Interviewer: The target is an MmcQ/YjbR family DNA-binding protein from Bacilli: MITRDELIESITEIFNSQPEYPFKKFPTYAVFRHKRNKKWFAIITDVAKEKIGLSGKEKIDIIGIKLNSDLIALLLTKEGYFPAYHMNKEHWVSISLEAVTKKELLQWVEESYLLTK

The starting minibinder is: MKEFLEKLVEEFKKDSKFKVEQSKDHPELYLVNFSQKDKEKGEKIVRETYLKNLGKDLSFSELLSLLENIGNLYMFDDDDYVMFMIYVSDDNQ

A model of the two together, with the target as the first chain:
């Protein structure tokens, strides 16, 4: 399990992408984009568990990434993967930081990074 | 400002090319997803709704800059789709 801050640090270091906080109304939403083309490849937000079909009212950290639709459909059958929160559901998927290992999270972030390159 | 944003959401709801979703966590937030080929139409809806409700004829880039700065509109311009995030609130709050 990886914390939000650890994930932000890892993405920053691995992909040479500083987090951006473009939403005045959601100041903690962290966005990562490519330097060259400015396209987003990851967004870190939070959501109440009950809003994504989980038991409980507490908020959890999630990361949204862009993937091919066939892969998204496959991942949505797995625990810890959810329809994109506040992003296009055909092209993005959301992943719970507490339900998926650091290695798995960073592998999916890399897939999104390569797809948006 | 709030009235303009409410009317903007209503305008997008009138055309099925624009898929409008209200956030479950944040009921003031609306997400509007549509095809890249409808980008100019989406931008035109923003411009015309602003002009009709606030009386100024600004370019879309001027409106986007203004509204992003106060947090009421953001645009995701992706290769395959466009998404607007519309936060319905008064900018004086």
């Amino acid at each position: 399990m990886i914390t939000r801050d650890e994930l932000i640090e890892s993405i920053t270091e691995i992909f040479n992408s500083q987090p951006e906080y473009p939403f005045k109304k959601f100041p903690t939403y962290a966005v990562f984009r490519h330097k060259r083309n400015k396209k987003w490849f990851a967004i870190i937000t939070d959501v109440a568990k009950e809003k994504i079909g989980l038991s409980g009212k507490e908020k959890i950290d999630i990361i949204g990434i862009k993937l091919n639709s066939d892969l998204i459909a496959l991942l949505l059958t797995k625990e810890g993967y959810f329809p994109a929160y506040h992003m296009n559901k055909e092209h993005w998927v959301s992943i719970s930081l507490e339900a998926v290992t650091k290695k798995e999270l960073l592998q999916w972030v890399e897939e999104s990074y390569l797809l948006t390159k | 400002m709030k009235e303009f944003l409410e009317k903007l959401v209503e305008e997008f709801k009138k055309d099925s090319k624009f898929k409008v979703e209200q956030s479950k966590d944040h009921p003031e937030l609306y997400l509007v997803n549509f095809s890249q080929k409808d980008k100019e139409k989406g931008e035109k809806i923003v411009r015309e709704t602003y002009l009709k409700n606030l009386g100024k004829d600004l370019s879309f880039s001027e409106l986007l800059s203004l509204l992003e700065n106060i947090g009421n509109l953001y645009m995701f311009d992706d290769d395959d789709y466009v998404m607007f995030m519309i936060y319905v609130s008064d900018d004086n709050q």

Designer: All structures and binding changes here are computed predictions, not experimental observations.

Interviewer: The first mutant is H26→A, in a binder loop where histidine rests against target F26. What happens?

Designer: It ranks worse. Alanine still touches F26, but binder K24 and D25 lose their hydrogen bonds to the target. The larger ring may help position this loop.

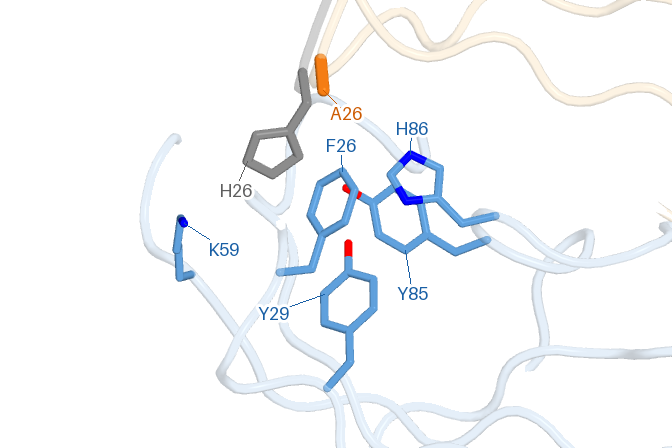
H26→A near target F26 and H86, with the old side chain gray, the new one orange and target residues blue. Throughout, dashed lines are the polar contacts of just the one model drawn; some don't hold up in repeat predictions, and the text doesn't count them.

Interviewer: What about E68→R, D80→S and Y81→F? Helical E68 grazes target K24. In a loop, D80 touches target H91, while Y81 lies against N88, H91 and W92, hydrogen-bonding to W92.

Designer: Together they are predicted to impair binding. Arginine finds no stable partner. Serine and phenylalanine keep the packing, but the W92 bond disappears with the hydroxyl. That may contribute, though no swap is isolated.

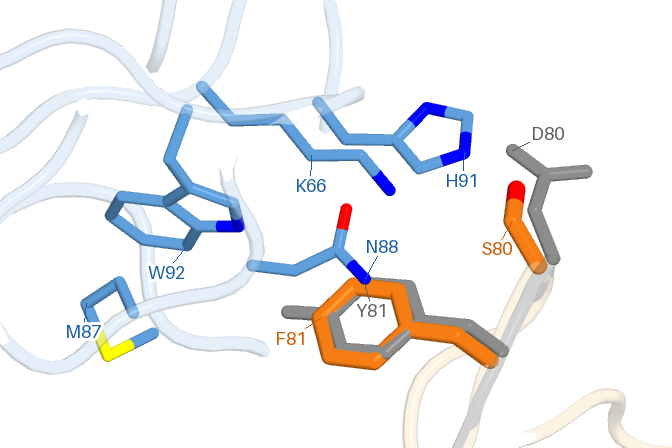
Y81→F and D80→S near target N88, H91 and W92.

Interviewer: Take L31→A, D79→L and Y87→W. Strand residues L31 and Y87 touch target H86 and K25/F26 respectively, and loop residue D79 forms a salt bridge with target K39.

Designer: This ranks far worse, with no reliable binding arrangement predicted. There are therefore no new contacts to interpret or use to assign blame.

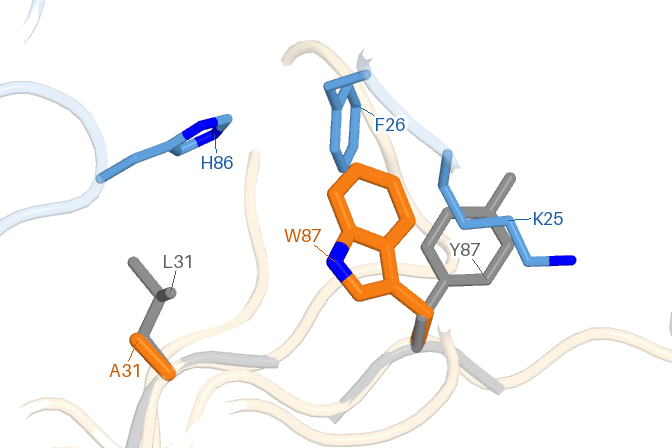
Y87→W and L31→A overlaid on the earlier design's pose, near target K25, F26 and H86.

Interviewer: And S23→V, Y74→Q and Y87→F? Loop residue S23 hydrogen-bonds to target H86, strand residue Y74 leans on target F23, and Y87 meets target K25 and F26.

Designer: They are expected to hurt badly. Valine touches target Y85 instead of H86, and glutamine merely brushes P22 and W40. Phenylalanine keeps its predecessor's partners and adds F23, so I suspect the other swaps.

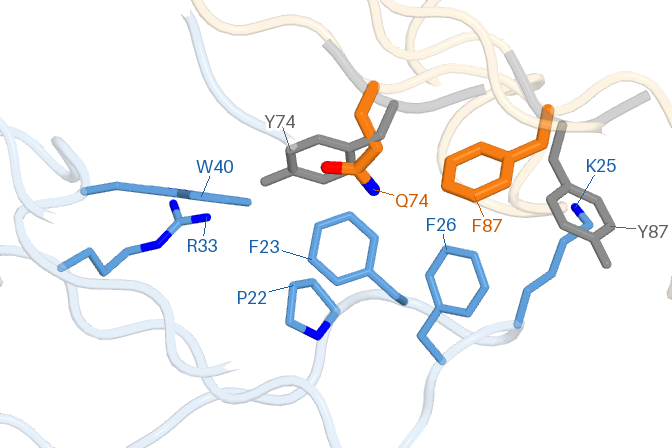
Y87→F and Y74→Q near target F23, K25 and F26.

Interviewer: How does N69→K fare, where a helical asparagine only grazes target K24?

Designer: The ranking is essentially unchanged. Lysine makes equally little contact, suggesting this position is peripheral.

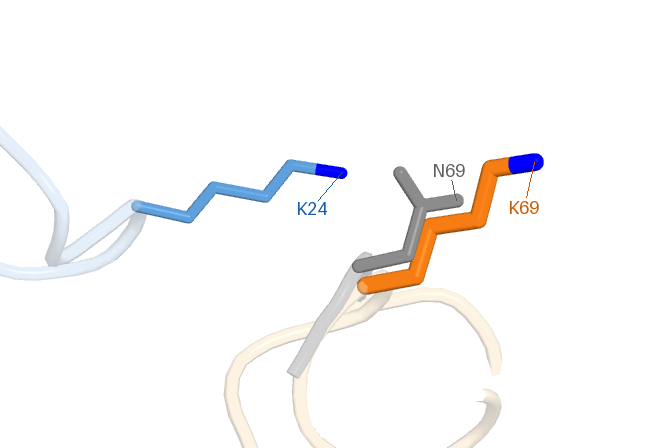
N69→K near target K24.

Interviewer: Consider L29→I, D79→N and D80→T. Strand residue L29 contacts target F26 and H86, D79 pairs with K39, and D80 touches H91.

Designer: Predicted binding weakens greatly. Isoleucine keeps F26 but loses H86, and the neutral loop residues hardly reach their partners. Both altered shape and lost charge could matter.

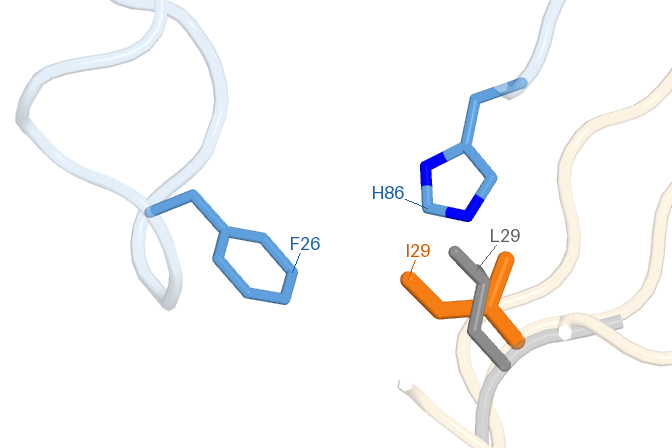
L29→I near target F26 and H86.

Interviewer: What of M85→A, on a strand where methionine lies against target F23?

Designer: It ranks about the same. Alanine makes no lasting contact, so the methionine's packing seems dispensable. The starting design remains the incumbent.

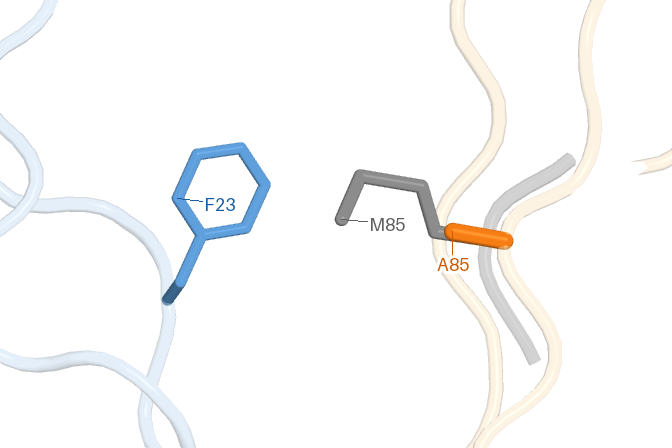
M85→A near target F23.

Interviewer: Then F76→Q? This strand phenylalanine sits against target F23, W40 and M87.

Designer: It ranks far better and becomes the incumbent. Glutamine keeps only W40. Binder Y74 gains a hydrogen bond to the backbone of target K25, and binder D77's backbone bonds to K39, although binder K24 and D25 each lose a bond. Perhaps a flexible, polar side chain lets these strands settle more comfortably against the target.

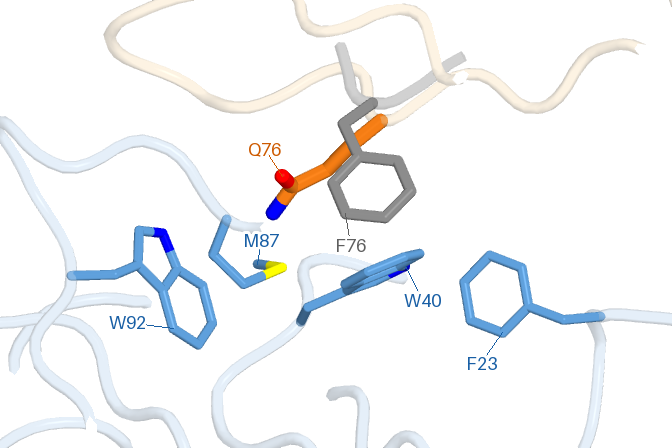
F76→Q near target F23, W40 and M87.

Interviewer: On that background, what do I70→S, D79→Y and Y87→F do? Helical I70 skims target K24 and K25, D79 pairs with K39, and Y87 contacts K25 and F26.

Designer: They are predicted to strengthen binding, and all three carry forward. Tyrosine trades the salt bridge for packing against target K39, T116 and K117, plus hydrogen bonds to N37 and the K117 backbone. Serine has no steady partner, phenylalanine retains K25 and F26, and binder Y74 loses its K25 bond. The new tyrosine's reach is a plausible explanation, but it is never tested alone.

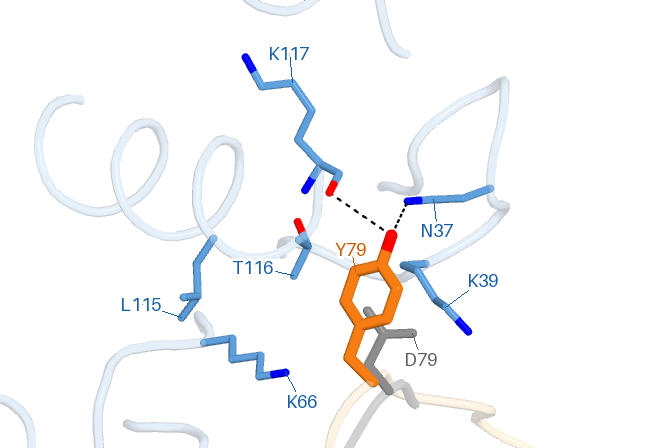
D79→Y near target N37, K39, T116 and K117.

Interviewer: What about D80→T alone? In this incumbent, the aspartate forms a salt bridge with target K66 and touches H91.

Designer: That is expected to hurt. Threonine scarcely reaches either one, and being neutral it cannot form the bridge. Negative charge probably matters here.

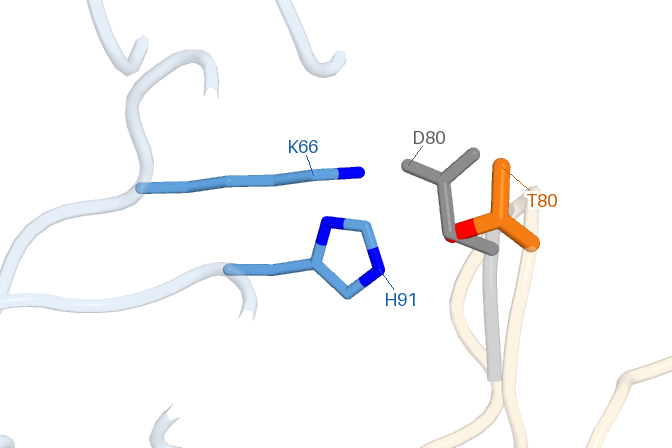
D80→T near target K66 and H91.

Interviewer: Take D25→N, E28→Q and M85→Y. Loop residue D25 touches target K51 and hydrogen-bonds to target Y85, nearby E28 brushes target K25, and M85 meets F23.

Designer: The mutant ranks worse. Asparagine preserves the contacts, while glutamine has none that last. Tyrosine adds target W40 and a bond to the H86 backbone, but binder E21 loses its salt bridge with target K89. Removing two acids near target lysines may outweigh the gains.

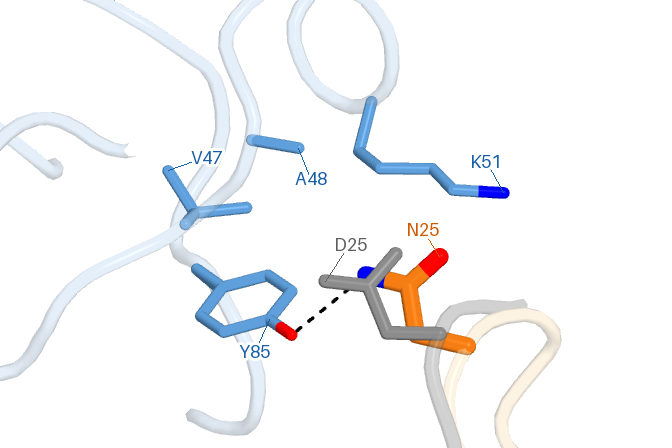
D25→N near target K51 and Y85.

Interviewer: And Q76→L, replacing the glutamine against target W40?

Designer: The prediction is for impaired binding. Leucine keeps W40 and regains M87, which phenylalanine also touched. Extra hydrophobic contact apparently doesn't make up for losing glutamine.

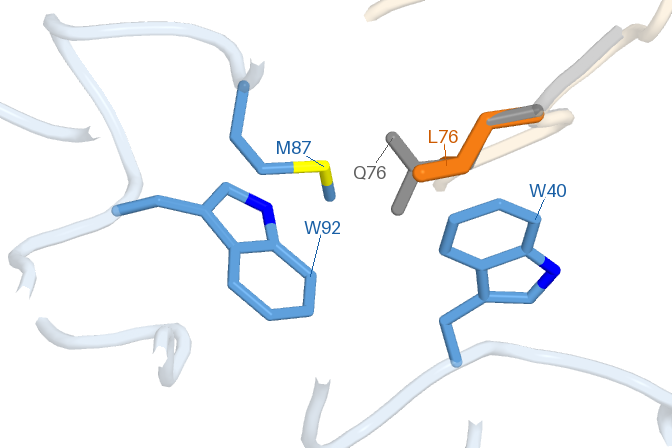
Q76→L near target W40 and M87.

Interviewer: How about E21→R, D25→F and F87→D? Strand residue E21 pairs with target K89, D25 contacts target K51 and Y85, and F87 rests on K25 and F26.

Designer: It ranks far worse, and its placement on the target is too uncertain to read contacts. Putting arginine opposite lysine and aspartate beside an aromatic ring could both be costly.

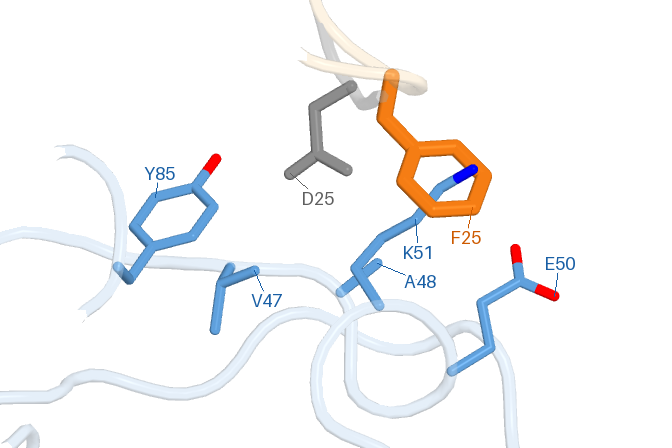
D25→F overlaid on the earlier design's pose, near target K51 and Y85.

Interviewer: What does Q76→Y do at the contact with target W40?

Designer: It is predicted to weaken binding. Tyrosine touches K39, W40 and W92 and bonds to the W40 backbone, but binder D77 loses its backbone bond to K39. A rigid ring may disturb the strand's fit despite making more contact.

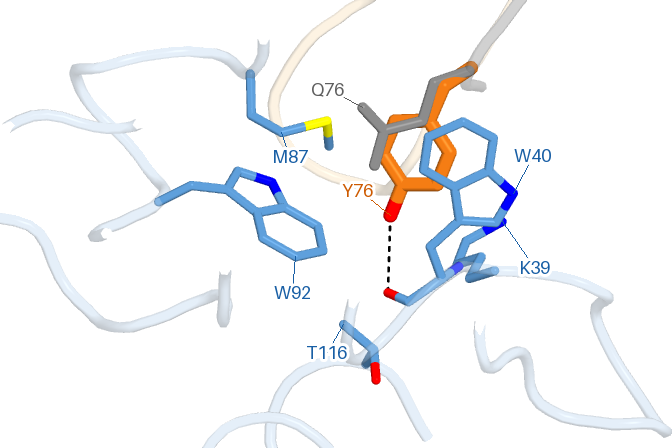
Q76→Y near target K39, W40 and W92.

Interviewer: And M85→Q, where methionine touches target F23?

Designer: Predicted binding holds about level. Glutamine keeps that contact, and as with alanine, the position appears tolerant.

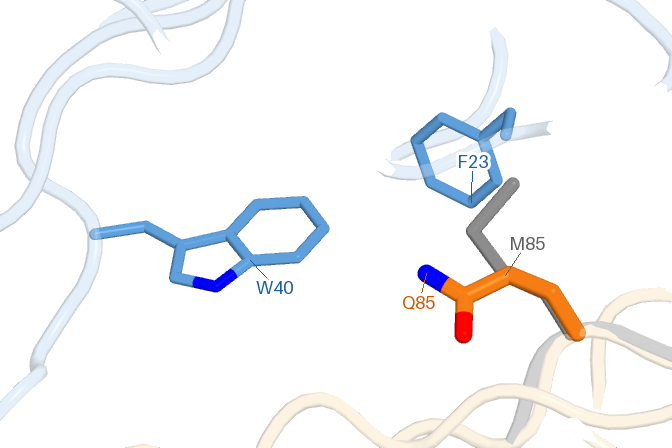
M85→Q near target F23 and W40.

Interviewer: Consider H26→Y, Q76→V and Y81→D. H26 touches target F26, Q76 touches W40, and Y81 spans N88, H91 and W92.

Designer: This ranks far worse. Tyrosine adds target H86 and valine adds M87, but aspartate has only a hydrogen bond to H91. Losing the ring at 81 and the glutamine at 76 are both plausible causes.

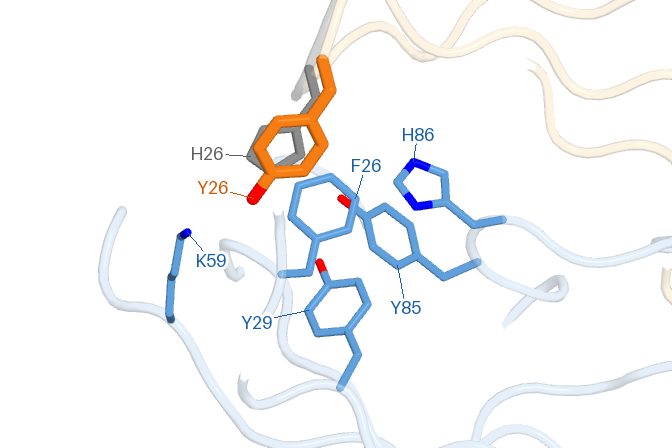
H26→Y near target F26 and H86.

Interviewer: What about S23→H, D80→E and Y81→S? S23 bonds to target H86, D80 meets K66 and H91, and Y81 covers N88, H91 and W92.

Designer: They are expected to hurt considerably. Glutamate keeps the K66 bridge and bonds to H91, but histidine leaves H86 for target Y85, and serine only bonds to N88. The E21 bridge and binder L29's packing also vanish, so the damage may be spread across the interface.

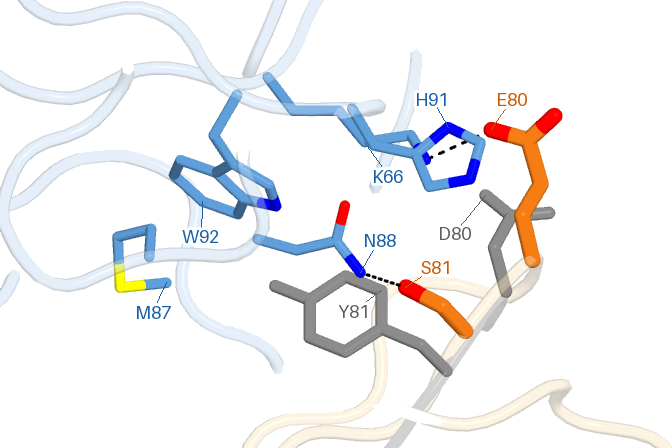
Y81→S and D80→E near target K66, N88, H91 and W92.

Interviewer: Which design comes out best?

Designer: The incumbent with I70→S, F76→Q, D79→Y and Y87→F. It ranks far better than the start, with a confidently predicted interface: MKEFLEKLVEEFKKDSKFKVEQSKDHPELYLVNFSQKDKEKGEKIVRETYLKNLGKDLSFSELLSLLENSGNLYMQDDYDYVMFMIFVSDDNQ

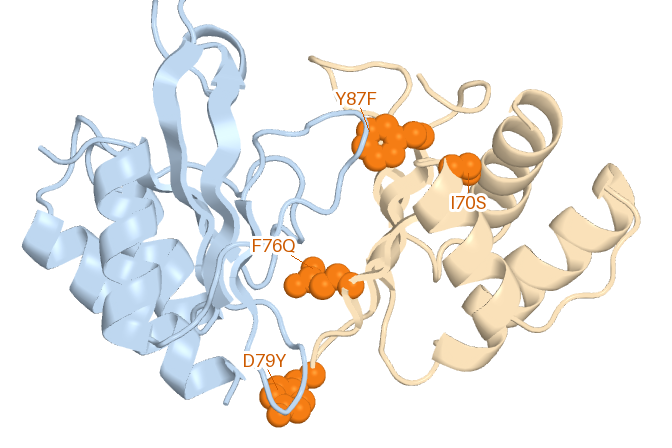
The final complex, with the target pale blue, the binder pale orange and the changed side chains as orange spheres.

Interviewer: So what does this target want from a binder?

Designer: The clearest predicted preference is glutamine at binder position 76, against target W40, over phenylalanine, leucine or tyrosine. Single swaps also favor aspartate over threonine at 80, beside target K66, and histidine over alanine at 26, against target F26. Binder positions 69 and 85 look more forgiving.

Less directly, the combined mutants favor tyrosine at 79, reaching target N37 and K117, and at 81, covering N88, H91 and W92. They also support binder Y74 and F87 against the target's P22–F26 stretch, a small hydrogen-bonding S23 with L29 and L31 around target H86, and acidic E21 and D25 near target K89 and K51.

The predictions argue against removing those acids, trimming the ring at 81, or adding hydrophobic bulk at 76 simply to make more contact.